# Side-chain replacements in a nanobody against a Bacillaceae tetratricopeptide repeat protein

The target is a tetratricopeptide repeat group 5 domain-containing protein from Bacillaceae, or possibly one domain of it: MSNKEYDEAKVMLEAMINDSPEDPVINYHCAAVNDALGYETKAIPYYRRALENGVSGDLREAAYIQLGSSYRCIGEYDFAGEVLEKGLSEFPENPAMKVFYNMTLYNKGDHKKAFTNMLADLVSGSSEEWIRKYEKALRFYSEDVDKVWR

The starting binder is a nanobody (VHH): QVQLQESGGGLVQPGGSLRLSCAASGFISRDSIMSWVRQAPGEGREWVSSIEVINLGTYYDDSVKGRFTIARDNVKNTLYLLMDSLKSDDTAVYYCTTPFYNKELYRIQYVWGQGTQVTVSS

Modelled complex:
Amino acid sequence: MSNKEYDEAKVMLEAMINDSPEDPVINYHCAAVNDALGYETKAIPYYRRALENGVSGDLREAAYIQLGSSYRCIGEYDFAGEVLEKGLSEFPENPAMKVFYNMTLYNKGDHKKAFTNMLADLVSGSSEEWIRKYEKALRFYSEDVDKVWR
Amino acid sequence: QVQLQESGGGLVQPGGSLRLSCAASGFISRDSIMSWVRQAPGEGREWVSSIEVINLGTYYDDSVKGRFTIARDNVKNTLYLLMDSLKSDDTAVYYCTTPFYNKELYRIQYVWGQGTQVTVSS
Repeated sequence: MSNKEYDEAKVMLEAMINDSPEDPVINYHCAAVNDALGYETKAIPYYRRALENGVSGDLREAAYIQLGSSYRCIGEYDFAGEVLEKGLSEFPENPAMKVFYNMTLYNKGDHKKAFTNMLADLVSGSSEEWIRKYEKALRFYSEDVDKVWR
Repeated sequence: QVQLQESGGGLVQPGGSLRLSCAASGFISRDSIMSWVRQAPGEGREWVSSIEVINLGTYYDDSVKGRFTIARDNVKNTLYLLMDSLKSDDTAVYYCTTPFYNKELYRIQYVWGQGTQVTVSS
């Protein structure tokens, strides 16, 4: 989908938002189009209004991830962490949201926790035969990844 | 994977009426918006009207307000545009479009139909 098509969608959505500035669905779509165009700073307030005003279902789940990612893109890691934590309280098993949260932990300097969380999530979520075969060992080493066993 | 197909266009005299239909195949999210957009020869695409799927909120460009009515039949998964008091400058190809969240790309994309021609001439 080209940037011209996103620009056309943006015009439609901005006309609608003028009439219904608090509508959560319209705000989500305004955010998503600006995000797709690379305008993360502009997308952020639209995502926030969509969440605050009760966008639901798949769009709510997506909005938490996308807002977190937008904050990460502009280097606002504390805000990214806050929004992704709230998202995980509502959608605790979303695998993409877990990944964005742990990337945010990494950005904030909590590298060991980010790695440990991602390793645990890989082991829990994988159906791959080789991962399953080594599950017990992977969980054991994930408790302290830096430990030397002599 | 939504597909859209417009129909109902045709030739009409000024002051006349037409009803356009857009049949959707596949799932339309309850949190989606469906829209009519038109394109006259040599011009860019121009937004006409939108409807929200769940709350049925309707929106119109000023140039068609009061003359066009957008409606949706949720059972048939079909979008309509009732056009009254047609003018020569309403002549265009009319498209329907709806956003689709592409989970593989983690972004919104827009699905477009092929369009239906409306011609208003004396």

The site is mostly helical and combines nonpolar target residues, including Met12, Met16, Ile26 and Leu59, with polar ones such as Glu8, Ser20 and His29. The nanobody meets it with all three binding loops (CDR1 to CDR3) and part of its framework. Numbering is sequential along each chain and follows no antibody scheme. All structures and binding effects are computed rather than measured, and may be mistaken.

## 1. Pro99 to Leu

Pro99, in the binder's CDR3, rests against target His29. Replacing it with Leu is predicted to improve binding, and this variant becomes the working design. Leu99 keeps that contact and adds target Met1 and Leu13, while binder Tyr101 gains target Tyr28 and Leu59. The longer side chain probably fills nonpolar space beyond proline's reach, outweighing a lost backbone hydrogen bond from binder Ile108 to target Tyr6.

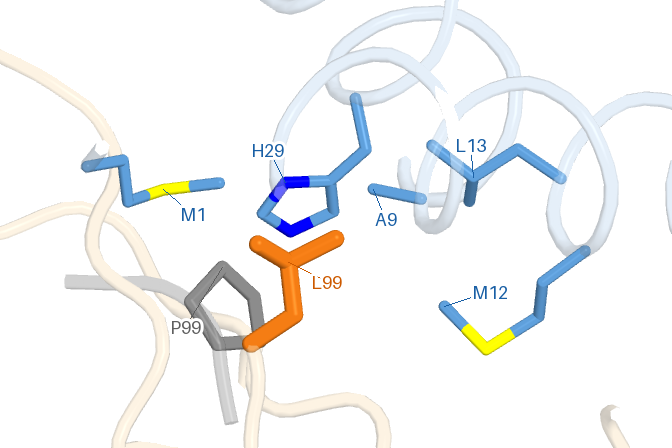
Pro99 to Leu near target Met1, Leu13 and His29, with the old side chain gray, the new one orange and target residues blue. Here and below, any dashes link polar atoms that lie close in one sampled model; the description keeps to bonds found in a majority of the models.

## 2. Tyr101 to Val and Ile108 to Lys

In CDR3, Tyr101 touches target Tyr28, Asp58, Leu59 and Ala62, and Ile108 touches target Tyr6, Ala32 and Val33. Together the replacements are expected to reduce affinity greatly, and neither is kept. The variant cannot be placed reliably. Losing an aromatic ring or bringing charge into a nonpolar patch could each be responsible.

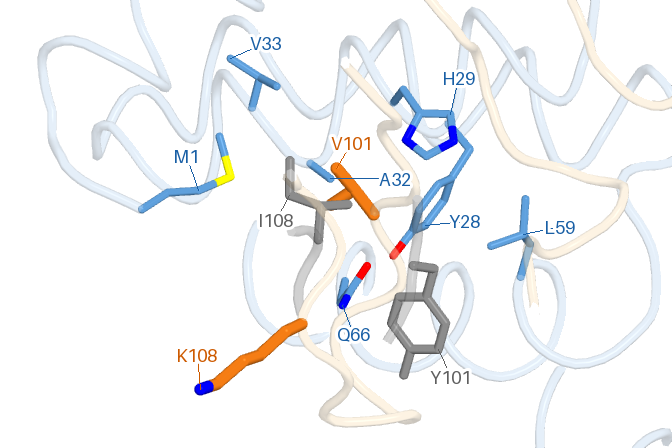
Tyr101 to Val and Ile108 to Lys, overlaid on the earlier pose near target Tyr28, Ala32, Val33 and Leu59.

## 3. Tyr106 to Asn

Tyr106 of CDR3 only grazes target Gln66. With Asn here, the nanobody is predicted to bind far more weakly, so Tyr stays. No dependable model of the complex emerges. So marginal a contact does not explain the loss, although the ring may help shape the loop.

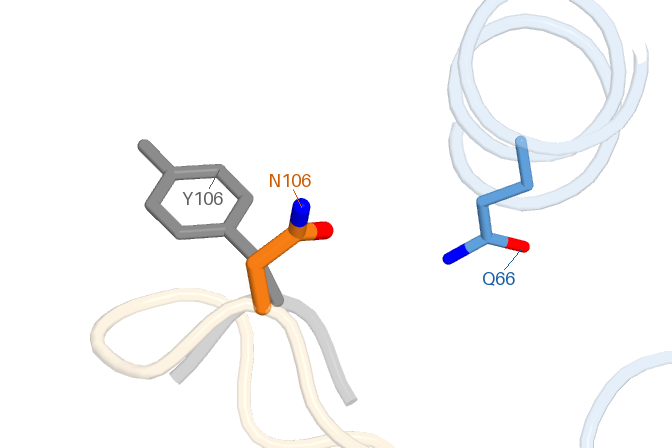
Tyr106 to Asn, superimposed on the earlier pose beside target Gln66.

## 4. Gln109 to Leu

Gln109, also in CDR3, makes glancing contact with target Met1. Leu is predicted to strengthen binding and joins the working design. Its contact is just as faint, while binder Leu99 loses target Met1 and binder Trp112 loses a hydrogen bond to target Glu5. These changes leave the gain unexplained.

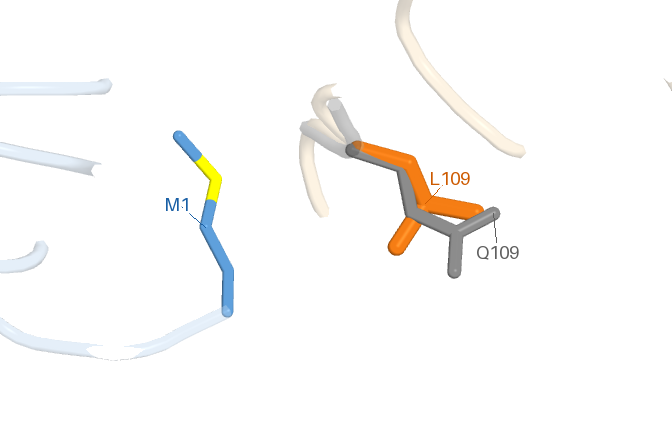
Gln109 to Leu beside target Met1.

## 5. Ile108 to Leu

Binder Ile108 sits against target Tyr6, Ala32 and Val33. Its isomer Leu is predicted to impair binding severely and is discarded. The variant has no well-defined binding arrangement. Because the two residues share their size and nonpolar character, the position of the branch probably matters, either for fit or for loop conformation.

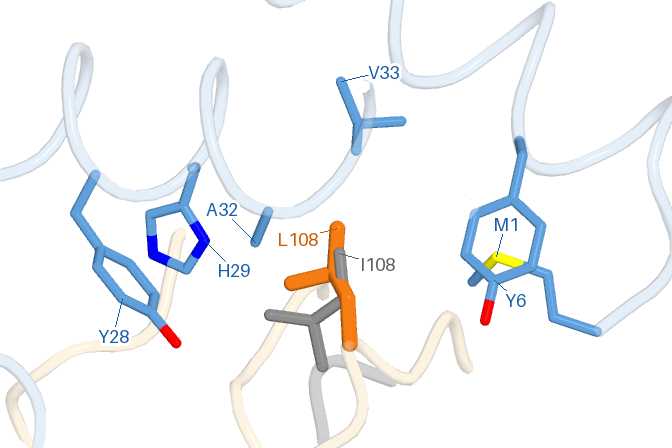
Ile108 to Leu among target Tyr6, Ala32 and Val33.

## 6. Leu99 to Met

In the working design, Leu99 contacts target Leu13 and His29. Met is expected to reduce affinity, so Leu remains. Met99 keeps both partners and even reaches target Ala9. Its flexible chain may cost more to hold in place than the added contact repays.

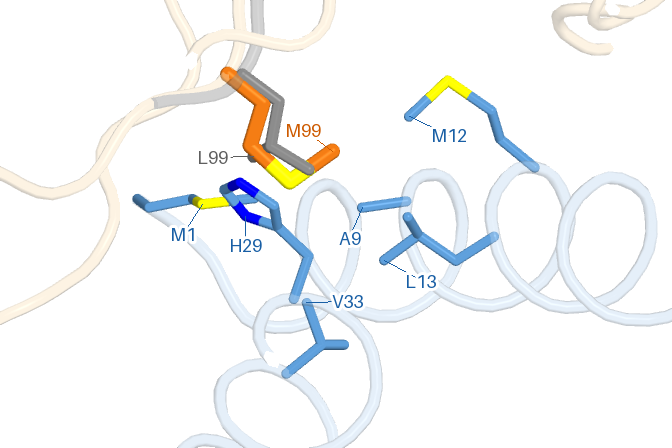
Leu99 to Met near target Ala9, Leu13 and His29.

## 7. Ser50 to Phe

Ser50, in CDR2, lies against target Met16. The Phe variant is predicted to bind much more weakly and is set aside. The ring touches target Met16 and Ile26, but binder Tyr59 loses those same partners, and binder Asn55 loses its hydrogen bond to target Asp23. Bulk here appears to displace useful neighbours.

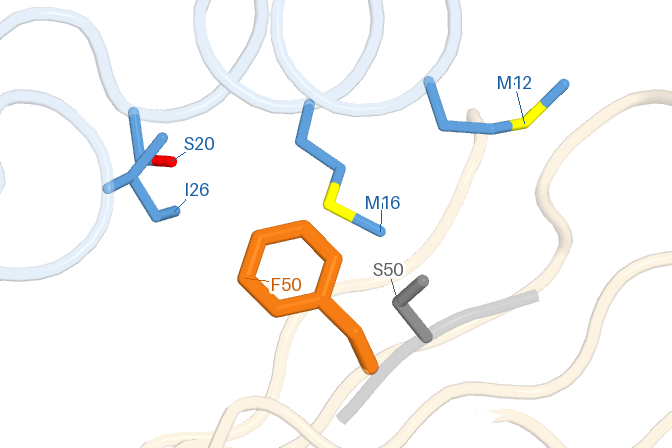
Ser50 to Phe with target Met12, Met16, Ser20 and Ile26.

## 8. Tyr101 to Asn

The ring of binder Tyr101 spans target Tyr28, Asp58, Leu59 and Ala62. Asn is predicted to weaken binding sharply, and Tyr is retained. Asn101 reaches only target Tyr28 and Leu59, and binder Ile108 loses target Tyr6. A small amide probably cannot cover this largely nonpolar surface as an aromatic ring does.

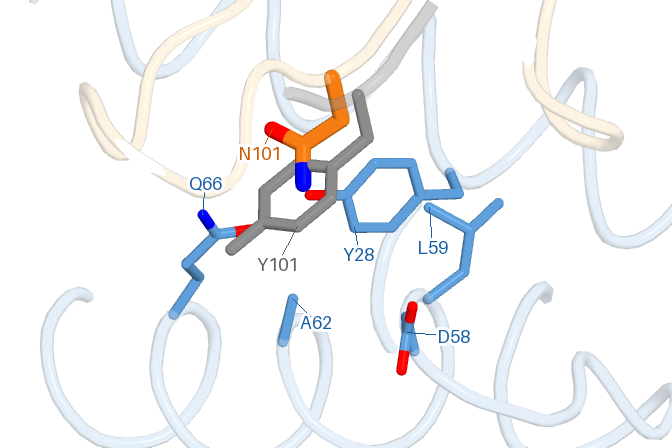
Tyr101 to Asn facing target Tyr28, Asp58, Leu59 and Ala62.

## 9. Leu99 to Thr

This trial exchanges binder Leu99, which touches target Leu13 and His29, for Thr. The replacement is predicted to impair binding and is not adopted. Thr99 forms a hydrogen bond with target His29 but no longer reaches target Leu13. The polar contact seems a poor trade for leucine's nonpolar packing.

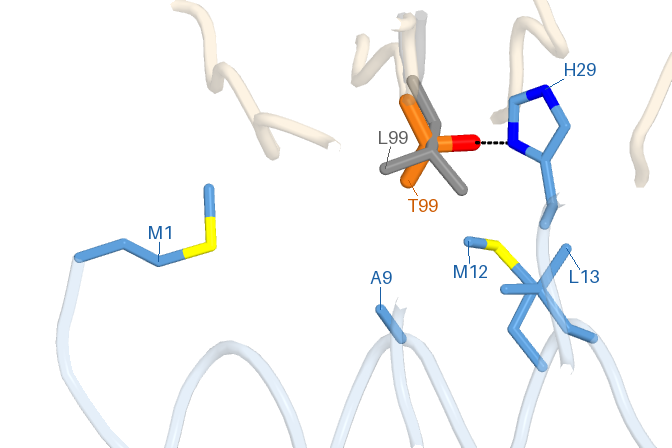
Leu99 to Thr near target Met1, Leu13 and His29.

## 10. Ser50 to Lys

Binder Ser50, next to target Met16, becomes a long, positively charged Lys. This is expected to reduce affinity substantially, so Ser stays. The modelling yields no trustworthy placement. As with Phe, crowding is plausible, and burying a charge beside methionine may add to the cost.

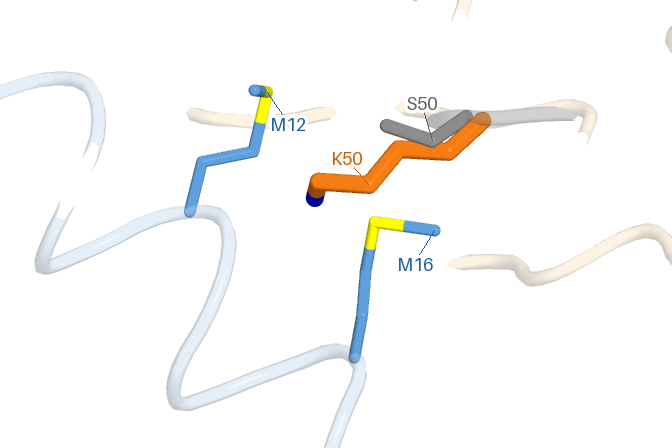
Ser50 to Lys beside target Met12 and Met16.

## 11. Glu52 to Leu and Tyr110 to Val

Glu52 of CDR2 touches target Ile26 and lies near the similarly charged target Asp23, while Tyr110 of CDR3 touches target Met1 and Ala9. The pair is expected to enhance affinity, and both enter the working design.

Leu52 meets target Met16 and Ile26, and Val110 meets target Met1 and Glu5. Binder Leu99 and Ile108 also gain target Met1, although binder Asp31 loses its backbone hydrogen bond to target His29. Relief of charge repulsion and closer CDR3 packing are both plausible causes, but their contributions cannot be separated.

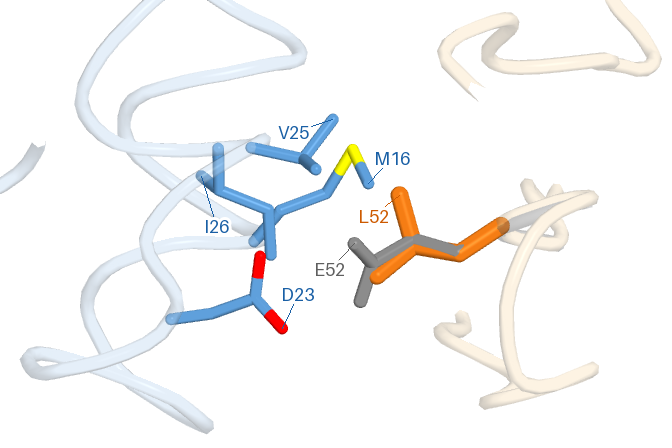
Glu52 to Leu with target Met16, Asp23, Val25 and Ile26.

## 12. Leu109 to Gln

Binder Leu109, which just brushes target Met1, reverts to Gln. Predicted binding is essentially unchanged, and the working design keeps Leu. Gln109 is equally peripheral, and the backbone hydrogen bond from binder Asp31 to target His29 returns. The earlier advantage of Leu may depend on its surroundings, which now include Val110 in the binder.

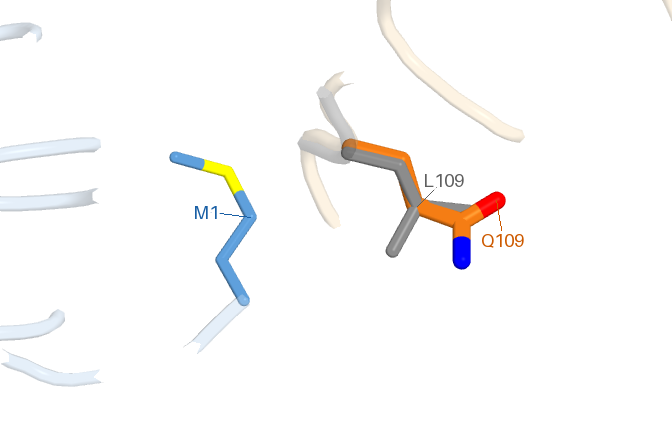
Leu109 to Gln beside target Met1.

## 13. Tyr59 to Phe and Ile108 to Trp

Tyr59 of CDR2 covers target Met16, Asp19, Ser20 and Ile26, hydrogen bonding to that serine. Binder Ile108 touches target Met1, Tyr6, Ala32 and Val33. The double variant is predicted to bind far more weakly and is dropped.

Phe59 lacks the hydrogen bond, and Trp108 exchanges target Met1 for His29. The nanobody shifts, and its framework residues Arg45 and Trp47 lose packing against target Glu8 and Met12, respectively. The bulky indole may force this movement, though the missing hydroxyl could also contribute to the loss.

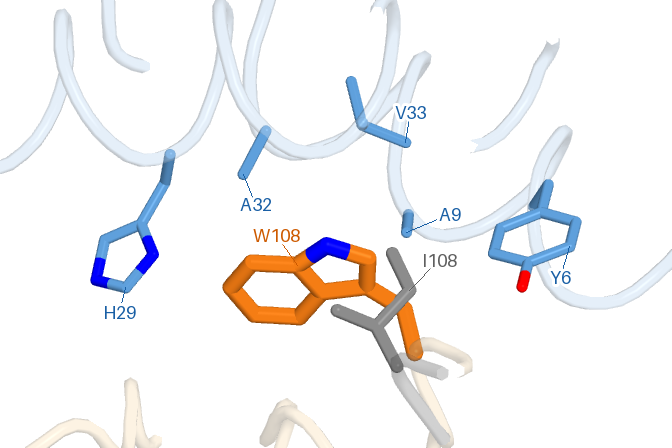
Ile108 to Trp near target Tyr6, His29, Ala32 and Val33, with the old binder overlaid on the new pose.

## 14. Asp31 to Thr

Asp31, in CDR1, leans on target Leu59. Thr is expected to leave affinity about the same and is not carried forward. It keeps that contact, adds target Val25 and forms a backbone hydrogen bond to target His29, while binder Leu52 trades target Met16 for Val25. The gains and losses may roughly cancel.

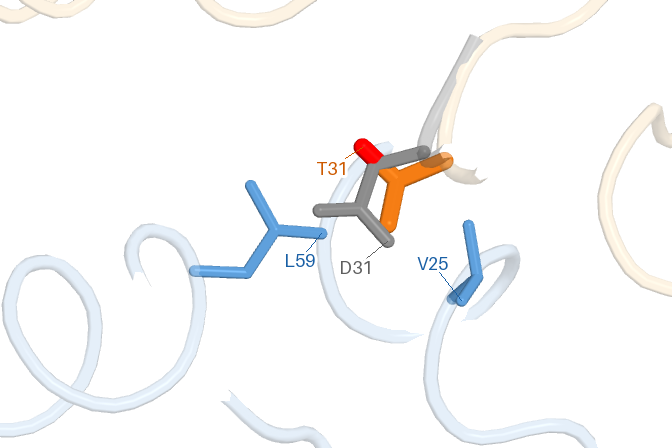
Asp31 to Thr near target Val25 and Leu59.

## 15. Ser50 to Ile and Arg107 to Trp

Binder Ser50 touches target Met16, whereas Arg107 of CDR3 has no consistent partner on the target. The combination is predicted to weaken binding greatly, leaving the working design unchanged.

Ile50 still meets target Met16, and Trp107 hydrogen bonds to target Tyr6 and contacts target Asp35, Ala36 and Gln66. However, binder Leu99 and Ile108 both lose target Met1. Crowding at binder position 50 would agree with the Phe and Lys trials, but Trp107 may also disturb CDR3.

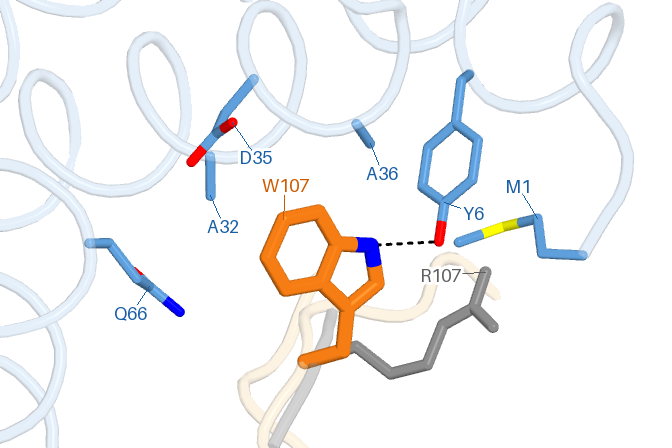
Arg107 to Trp among target Tyr6, Asp35, Ala36 and Gln66.

## 16. Tyr59 to Met

Binder Tyr59 hydrogen bonds to target Ser20 and also lies across target Met16, Asp19 and Ile26. Met is predicted to impair binding, so Tyr remains. Met59 keeps these neighbours without the hydrogen bond, and binder Leu52 loses target Met16. A new salt bridge between binder Lys65 and target Asp19 apparently cannot make up for the missing ring and hydroxyl.

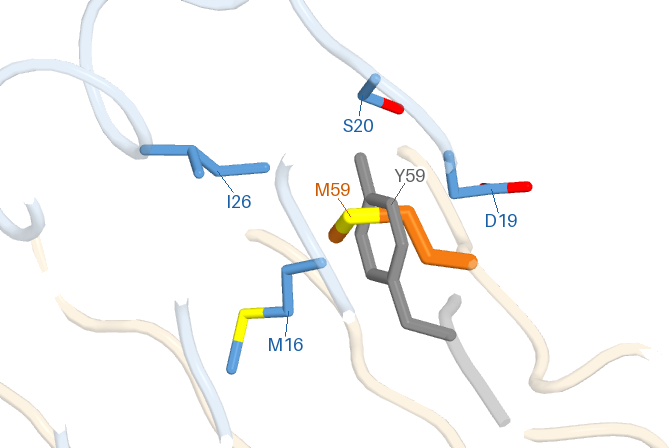
Tyr59 to Met against target Met16, Asp19, Ser20 and Ile26.

## The final design and what the target favors

The best design is that of trial 11, which carries Pro99 to Leu, Gln109 to Leu, Glu52 to Leu and Tyr110 to Val. It is predicted to bind far more tightly than the starting nanobody.

Its sequence is: QVQLQESGGGLVQPGGSLRLSCAASGFISRDSIMSWVRQAPGEGREWVSSILVINLGTYYDDSVKGRFTIARDNVKNTLYLLMDSLKSDDTAVYYCTTLFYNKELYRILVVWGQGTQVTVSS

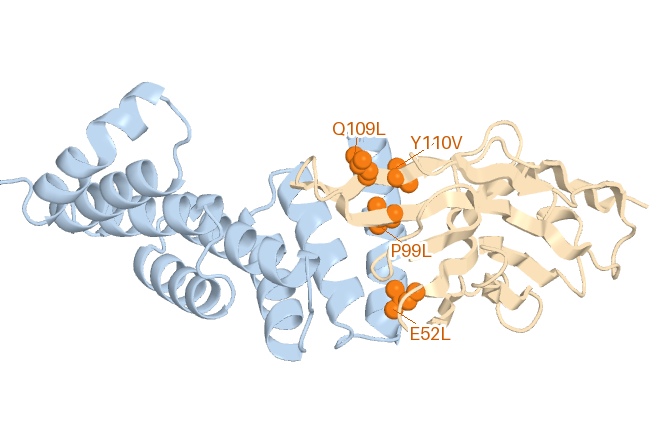
The final complex, with the target pale blue, the binder pale orange and side chains that differ from the start as orange spheres.

The predictions favor closely fitted, largely nonpolar side chains. In CDR3 they prefer Leu99 over Pro, Met or Thr beside target His29, aromatic Tyr101 across target Tyr28 and Leu59, and Ile108 against target Tyr6, Ala32 and Val33. Binder Tyr106 is favored despite its scant contact. In CDR2 they prefer a small Ser50 beside target Met16, and Tyr59 with its hydrogen bond to target Ser20. Binder Leu52 and Val110 are supported only as a pair, while positions 31 and 109 allow some variation.

Binder Ile33 and Trp47 add nonpolar contacts, and binder Arg45 and Lys103 form salt bridges with target Glu8 and Asp58, respectively, though no trial tests these positions. Within the binder, the predictions argue against enlarging Ser50, shrinking Tyr101 or Tyr106, and reshaping Ile108 even modestly. They also suggest that a new contact is worth little if it displaces existing packing.